Binding an acidic helical surface on homeodomain-only protein

This site on the homeodomain-only protein of teleost fish posed a mixed chemical problem. Its helices carried hydrophobic side chains among several carboxylates and a lysine, so an antibody had to cover nonpolar surface while paying the cost of taking water away from charged groups.

Target sequence: MSANGNAALGVRLTEDQVKVLEENFTKVSKHPDETTLMLIAAECGLSEEQTAVWFRMRNAQWRKAEGLPAELGSVKD

Starting antibody Fv: VH: EVQLVQSGPELKKPGASVKVSCKASGYTFPFYLLNWVRQAPGQGLEWMGWIISSNGKITYADDFKGRFVFSLDTSVSTAYLQISSLKAEDTAVYYCERGRLESNWGQGTLVTVSS VL: DIQVTQSPSSLSASVGDRVTITCITSTDETTRQNWYQQKPGKVPKLLISGASTLKPGVPSRFSGSGSGTDFTLTISSLQPEDVATYYCLQIIGKQYTFGQGTKVEIK

The predicted pose of the binder on its target:
Amino acid sequence: MSANGNAALGVRLTEDQVKVLEENFTKVSKHPDETTLMLIAAECGLSEEQTAVWFRMRNAQWRKAEGLPAELGSVKD
Amino acid sequence: EVQLVQSGPELKKPGASVKVSCKASGYTFPFYLLNWVRQAPGQGLEWMGWIISSNGKITYADDFKGRFVFSLDTSVSTAYLQISSLKAEDTAVYYCERGRLESNWGQGTLVTVSS
Amino acid sequence: DIQVTQSPSSLSASVGDRVTITCITSTDETTRQNWYQQKPGKVPKLLISGASTLKPGVPSRFSGSGSGTDFTLTISSLQPEDVATYYCLQIIGKQYTFGQGTKVEIK
């Protein structure tokens, strides 16, 4: 779970960074708006782009665990 | 290792201006959010706003829109709070705080405004 | 527009007592909520982020809970070194709002 997020971002996230990201995913929003994303990124010491990628990947993991289709119109498989 | 070092105490008269500095070291400057927080003597903490060092974006709390101006000098990893038209009720300790995983606070700058 | 009501404003308790501090916000806020400790003469210290995430180095007697509008900081067994003023912080959109603080003393 966290290891997949690390690899896809091209950086290794610390345990504390992952805790903050998971905290926001599970307790605030699975789809943070631009302002919230900017603040999460600043809190974690990540770029907004890296943070957005993390949320996209985490959403895909969550949907898979819930038996839901992939997000967006890219349901080709 | 992460340090926020603020400028020294200031004694000012009403109507004057003051500029408080907050020098950051021990982390990459472009990737943090810096809060300014006020604490009047014997009072609670009051959030004034934040500035994001990587892009200079600023948000002020409603009560601090006007006489309070945040700025950055990235060449020396320093953030500034400027207060104009000082009033007696501006007497307080002013903190910079890094809004990152482990919150780091500057030591505070006492600004005293008295006639 | 965001109002944060922290209660009580002060309390006095004995060593070993369970202490509970609450914050109630005027708007829905589920997870962007922090608790800070400020010991006399010291700068504030972050204890809990995201309502319930204990920060490294914070004793396990501290815990946070709550969602929506009601949030709670609990000290399961008050210790002498816990004498401080405690603040909640609510983060909604771009706005941060501190509660007014709770001063905790030992009887």
């Amino acid at each position: 779970m966290s290891a997949n997020g690390n690899a896809a971002l091209g950086v290794r996230l610390t345990e504390d960074q992952v805790k903050v990201l998971e905290e926001n995913f599970t307790k605030v929003s699975k789809h943070p708006d631009e302002t919230t994303l900017m603040l999460i990124a600043a809190e974690c010491g990540l770029s907004e782009e890296q943070t957005a990628v993390w949320f996209r990947m985490r959403n895909a993991q969550w949907r898979k665990a819930e038996g839901l289709p992939a997000e967006l119109g890219s349901v080709k498989d | 290792e992460v340090q926020l070092v603020q400028s020294g105490p200031e004694l000012k008269k009403p109507g004057a201006s003051v500029k408080v500095s907050c020098k950051a070291s021990g982390y990459t400057f472009p990737f943090y959010l810096l809060n300014w927080v006020r604490q009047a003597p014997g009072q609670g903490l009051e959030w004034m706003g934040w500035i994001i060092s990587s892009n200079g974006k600023i948000t002020y709390a409603d009560d601090f829109k006007g006489r309070f101006v945040f700025s950055l000098d990235t060449s020396v990893s320093t953030a500034y709070l400027q207060i104009s038209s000082l009033k007696a009720e501006d007497t307080a300790v002013y903190y910079c705080e890094r809004g990152r995983l482990e919150s780091n606070w500057g030591q505070g700058t006492l600004v005293t405004v008295s006639s | 527009d965001i109002q944060v009501t922290q209660s009580p404003s002060s309390l006095s308790a004995s060593v070993g007592d369970r202490v509970t501090i609450t914050c109630i916000t005027s708007t829905d806020e589920t997870t962007r909520q922090n608790w800070y400790q400020q010991k006399p003469g010291k700068v504030p210290k972050l204890l809990i982020s995201g309502a319930s995430t204990l920060k490294p180095g914070v004793p396990s007697r501290f815990s946070g809970s709550g969602s929506g509008t009601d949030f709670t900081l609990t000290i399961s067994s008050l210790q002498p070194e816990d004498v401080a003023t405690y603040y909640c912080l609510q983060i909604i959109g771009k706005q941060y709002t501190f509660g007014q603080g709770t001063k905790v003393e030992i009887k």

All structures and outcomes here were computed, with a prediction rather than an assay deciding each verdict. The prefixes H: and L: mark the binder's heavy and light chains, and target residues have no prefix. Numbering is sequential along each chain. Each design was built on and compared with the best so far, called the reference, which was initially the starting Fv.

1. L:T30A with L:S52E appeared to impair predicted binding severely. Both original residues had hydrogen-bonded to K27, L:T30 through the lysine's backbone. Glutamate might have paired with that lysine, but the variant could not be placed reliably, leaving the cause unclear. Neither edit was kept.

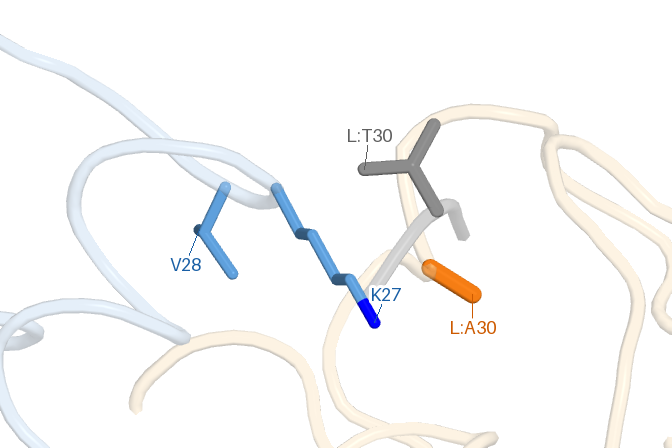
L:T30A near K27 and V28, overlaid on the earlier pose, with the old side chain gray, the new one orange and target residues blue. Here and below, any dashes link polar atoms that lie close in one sampled model; some don't hold up in repeat predictions, and the text doesn't count them.

2. Relative to the reference, H:L101F, L:P56G and L:G93E made a far poorer predicted binder. H:L101 had nestled against D16, Q17, V20 and C44 and shared a backbone hydrogen bond with E43, while the light-chain positions only grazed the target. No dependable pose emerged, so crowding by phenylalanine remained a guess. The reference stood.

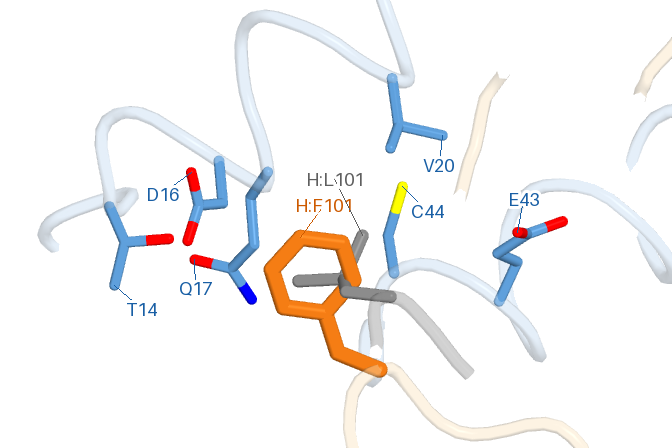
H:L101F among D16, Q17, V20, E43 and C44.

3. The computed verdict on H:G99R, L:S49K and L:G93S was reduced binding. L:S49 had hydrogen-bonded to E23, and both glycines had skimmed the target. Long cationic side chains may have lacked room despite the nearby carboxylates, although the new pose was too uncertain to tell. The edits were dropped.

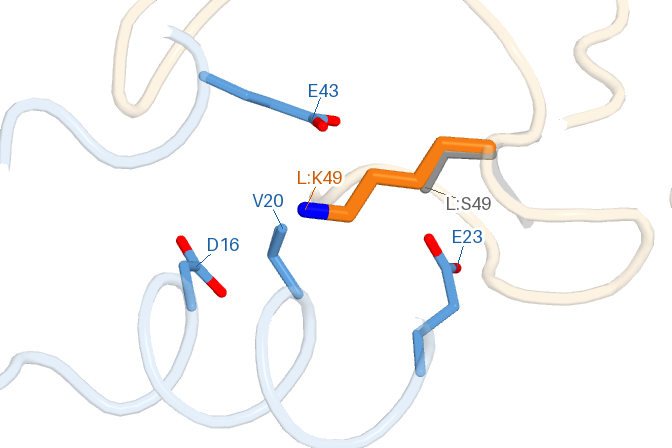
L:S49K overlaid on the earlier pose, with D16, V20, E23 and E43.

4. H:E102R, L:R32L and L:S52D appeared to improve predicted binding. H:E102 had sat near the like-charged D16, whereas arginine formed a salt bridge with it, lay against V20 and made a backbone hydrogen bond to E43. L:D52 turned a hydrogen bond with K27 into a salt bridge, and L:L32 only brushed V28. The pose shifted: H:R100 gained hydrogen bonds to N24 and E43, and H:L101 left D16, Q17 and V20 for E23. Better charge matching plausibly helped, though no edit was isolated. This design became the reference.

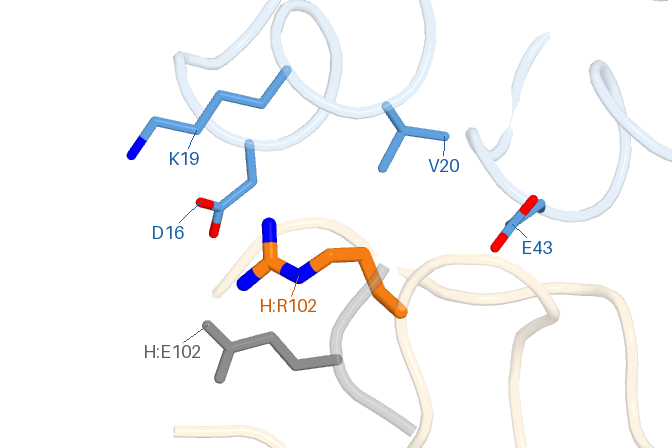
H:E102R with D16, K19, V20 and E43, the old binder overlaid on the new pose.

5. Against that reference, H:F29K, H:L101T and L:S49H gave a poorer predicted binder. H:K29 lost most of phenylalanine's contact with D16, Q17 and C44. H:T101 added a hydrogen bond to E43 but stopped covering E23 and N24. L:H49 touched E23 without serine's hydrogen bond, and L:K55 lost its salt bridge there. None was carried forward.

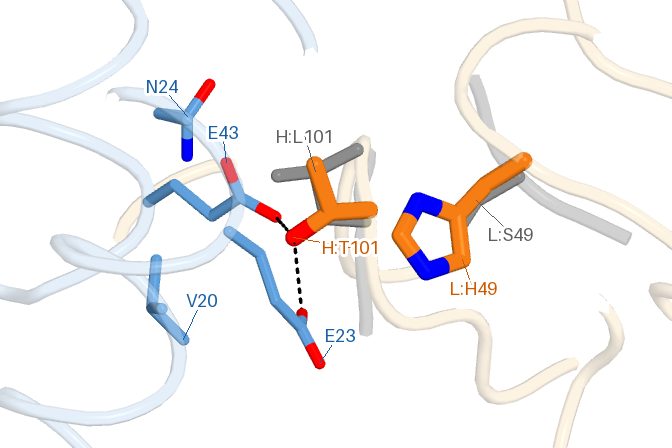
H:L101T and L:S49H beside V20, E23, N24 and E43.

6. The verdict on H:F29L, H:R100V and L:G93K was greatly reduced predicted binding. In a shifted pose, H:L29 found no stable contact and L:K93 merely grazed T35. Valine, lacking arginine's reach and charge, gave up the bonds to N24 and E43. The heavy-chain losses probably contributed, and the reference remained.

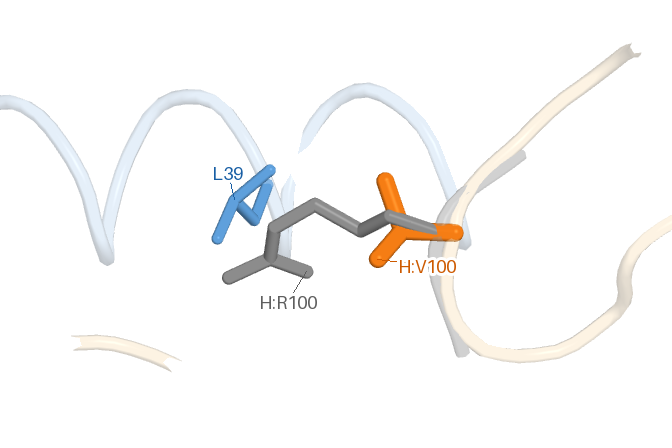
H:R100V near L39, the old binder overlaid on the new pose.

7. H:T28F, H:I52L and H:L101A appeared to weaken modelled binding sharply. H:I52 had rested on M38 and A42, and H:L101 on E23 and N24, while H:T28 had no lasting contact. Reshaping one packed side chain and truncating another may have spoiled the fit, but no reliable pose confirmed this. All were discarded.

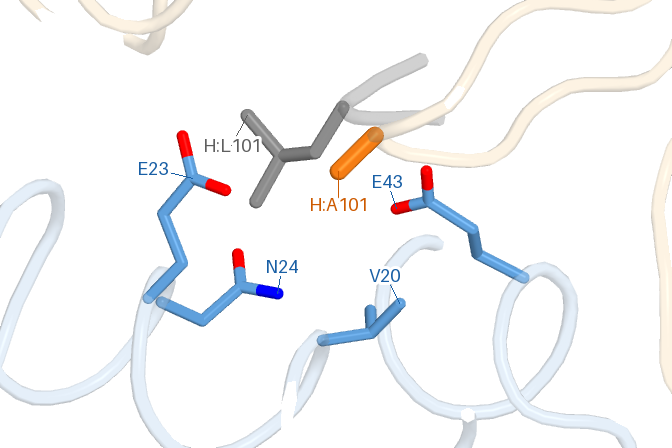
L101A of the heavy chain overlaid on the earlier pose, with V20, E23, N24 and E43.

8. Relative to the reference, H:N55V with H:R100Q made a roughly equivalent predicted binder. H:V55 lost only a glancing contact with E48. H:Q100 retained the backbone hydrogen bond to E43 but lost the salt bridge and the bond to N24, suggesting that arginine's charge was dispensable here. The reference was retained.

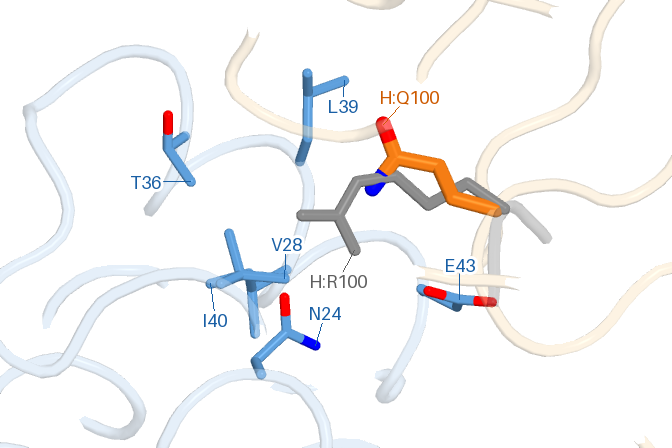
H:R100Q with N24, L39, I40 and E43.

9. The computed verdict on H:Y32G with L:T53I was essentially unchanged binding. Removing the tyrosine ring sacrificed packing against A42 and G45, and L:I53 leaned on K27 instead of E23. The salt bridges to D16 and K27 and the L:S49 hydrogen bond also disappeared. New contacts, H:L101 with V28 and L:K94 with M38, may have compensated. Neither edit was adopted.

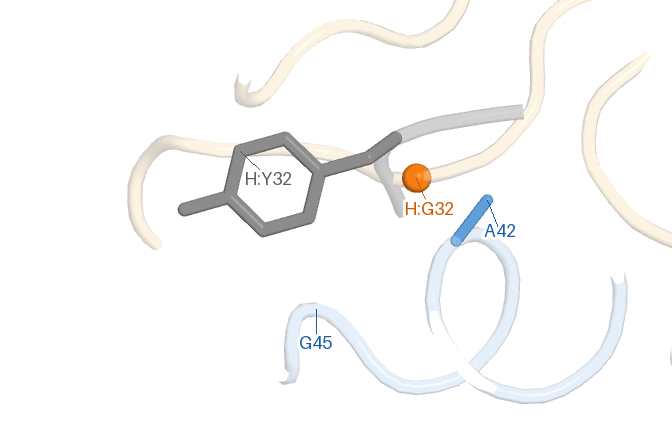
H:Y32G beside A42 and G45.

10. H:F31D with L:Y96A appeared to impair predicted binding. H:D31 lightly touched E43 as well as A42, and neither residue at L:96 held a steady target contact. The contacts did not explain the loss, and the reference stayed.

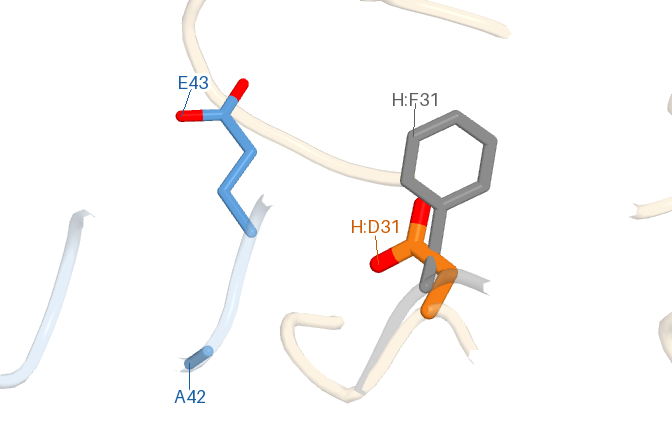
H:F31D beside A42 and E43.

11. Compared with the reference, H:F31D with L:T30N made a better predicted binder. H:D31 now settled against E43 and neighbouring H:P30 gained a backbone hydrogen bond with G45, although H:L33 lost contact with A42. L:30 had no stable contact before or after. Since aspartate and glutamate repel, better loop seating seemed a likelier explanation than charge. The contrast with design 10 showed that the accompanying edit mattered. Both edits entered the reference.

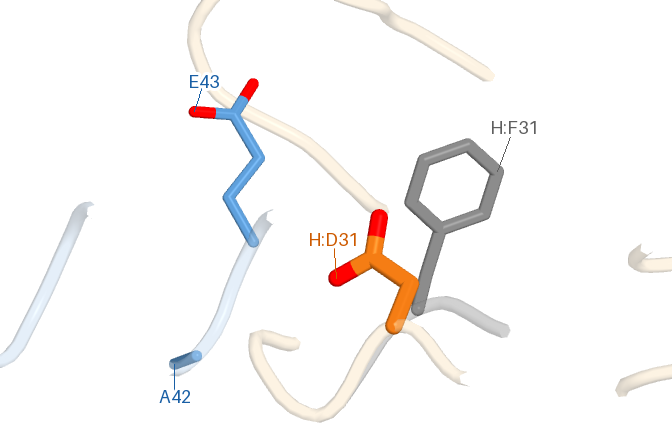
H:F31D with A42 and E43.

12. The verdict on L:T31I with L:T53S was much weaker predicted binding. L:I31 only brushed K27, and L:S53, lacking threonine's methyl group, loosened its contact with E23. H:F29, H:P30 and H:D31 lost their respective contacts with D16, G45 and E43, suggesting that the disturbance spread across the interface. Both edits were dropped.

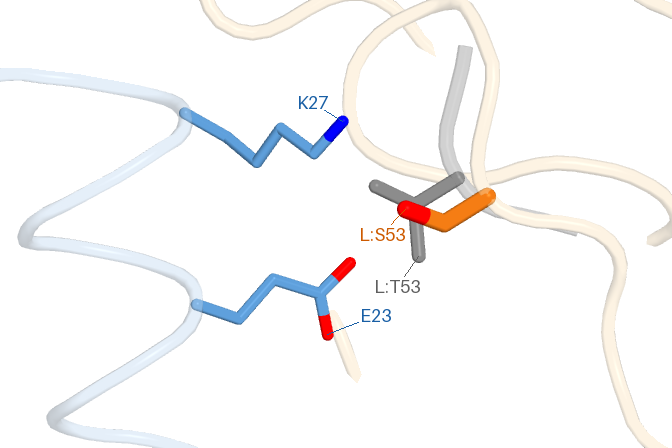
L:T53S near E23 and K27.

13. H:L101I, L:S49M and L:G93I appeared to impair computed binding severely. H:L101 had fitted against E23, N24 and E43. Methionine could not reproduce serine's hydrogen bond to E23, and L:I93 added bulk near T35 and L39. Without a trustworthy pose, these remained only possible causes. The reference stood.

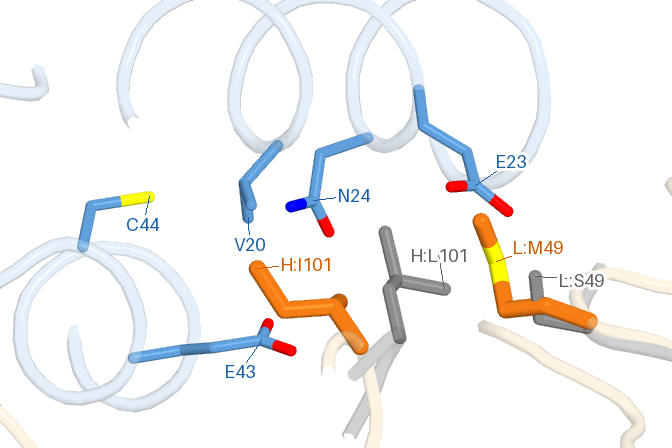
H:L101I and L:S49M overlaid on the earlier pose, with V20, E23, N24 and E43.

14. Relative to the reference, L:T53S with L:K55E produced a far poorer predicted binder. Both positions switched from E23 to K27, with L:E55 forming a new salt bridge there. Meanwhile H:P30, H:D31 and H:Y32 lost contacts with G45, E43 and A42. Repulsion from E23 may have unsettled the interface. Neither edit was kept.

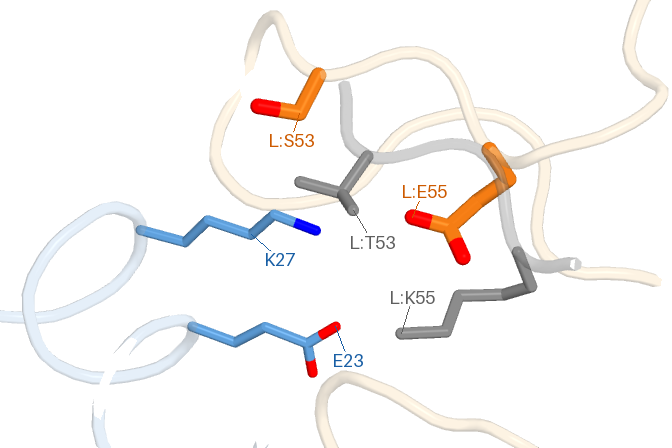
L:T53S and L:K55E with E23 and K27.

15. The modelled verdict on H:F29Y, L:T53V and L:G93L was reduced binding. Tyrosine lost phenylalanine's hold on D16, Q17 and C44, perhaps because its hydroxyl did not fit, and the loop's backbone bonds to G45 and A42 vanished. L:V53 contacted both E23 and K27, while L:L93 stayed peripheral. The reference was unchanged.

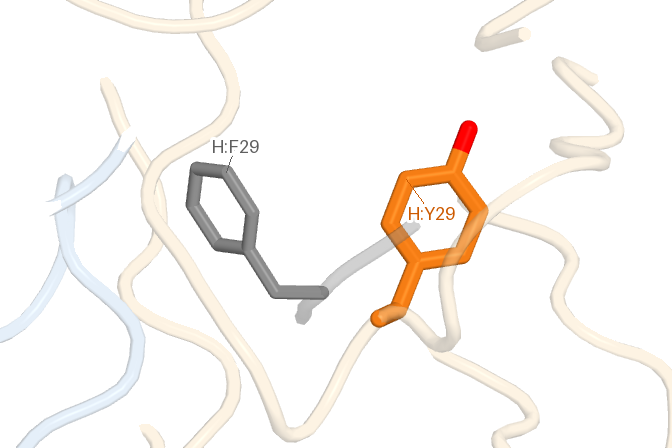
H:F29Y, the old binder overlaid on the new pose, with no target residue near enough to draw.

16. H:L101I with L:K55E appeared to impair predicted binding greatly. H:I101 kept its E23 contact and backbone bond to E43 but no longer packed against N24 or E43. L:E55 lost the E23 salt bridge and found no replacement. As in design 14, reversing this charge coincided with lost contacts along H:P30 to H:Y32. The edits were discarded.

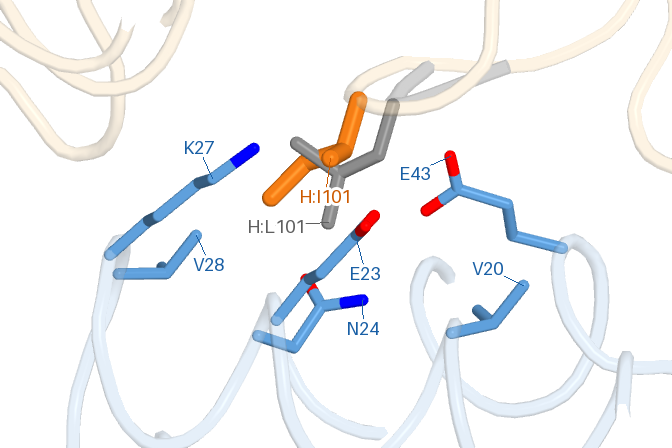
H:L101I among V20, E23, N24 and E43.

Design 11 was the best overall, carrying H:F31D, H:E102R, L:T30N, L:R32L and L:S52D. It was predicted to bind far better than the start, with moderate confidence in its modelled interface.

Final sequence: VH: EVQLVQSGPELKKPGASVKVSCKASGYTFPDYLLNWVRQAPGQGLEWMGWIISSNGKITYADDFKGRFVFSLDTSVSTAYLQISSLKAEDTAVYYCERGRLRSNWGQGTLVTVSS VL: DIQVTQSPSSLSASVGDRVTITCITSTDENTLQNWYQQKPGKVPKLLISGADTLKPGVPSRFSGSGSGTDFTLTISSLQPEDVATYYCLQIIGKQYTFGQGTKVEIK

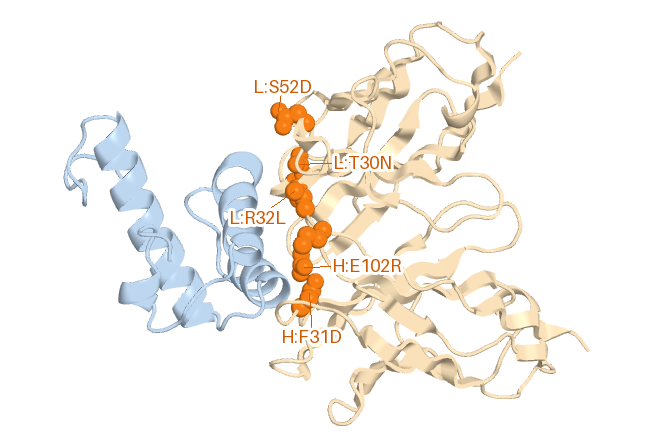
The final complex, with the target pale blue, the binder pale orange and side chains that differ from the start as orange spheres.

The predictions favored a binder that combined hydrophobic packing with local charge matching. H:L33, H:W50 and H:I52 covered the patch formed by M38, L39 and A42, while the backbones of H:P30 and H:Y32 bonded to G45 and A42. Phenylalanine was preferred at H:29, against D16, Q17 and C44, and leucine at H:101, against E23, N24 and E43. E23 was best served by a small hydroxyl at L:49 and lysine at L:55, and K27 by aspartate at L:52. Arginine at H:102 lay against V20, but its D16 salt bridge was absent from the final interface, so removing repulsion may have mattered more. H:100 accepted arginine or glutamine, both of which kept the backbone bond to E43.

The predictions disfavored replacing H:F29 or H:L101, even conservatively, enlarging L:S49 or L:G93, trimming L:T53 to serine, and placing a carboxylate at L:55. Because edits always came in combination, these preferences rested on recurring patterns rather than isolated effects.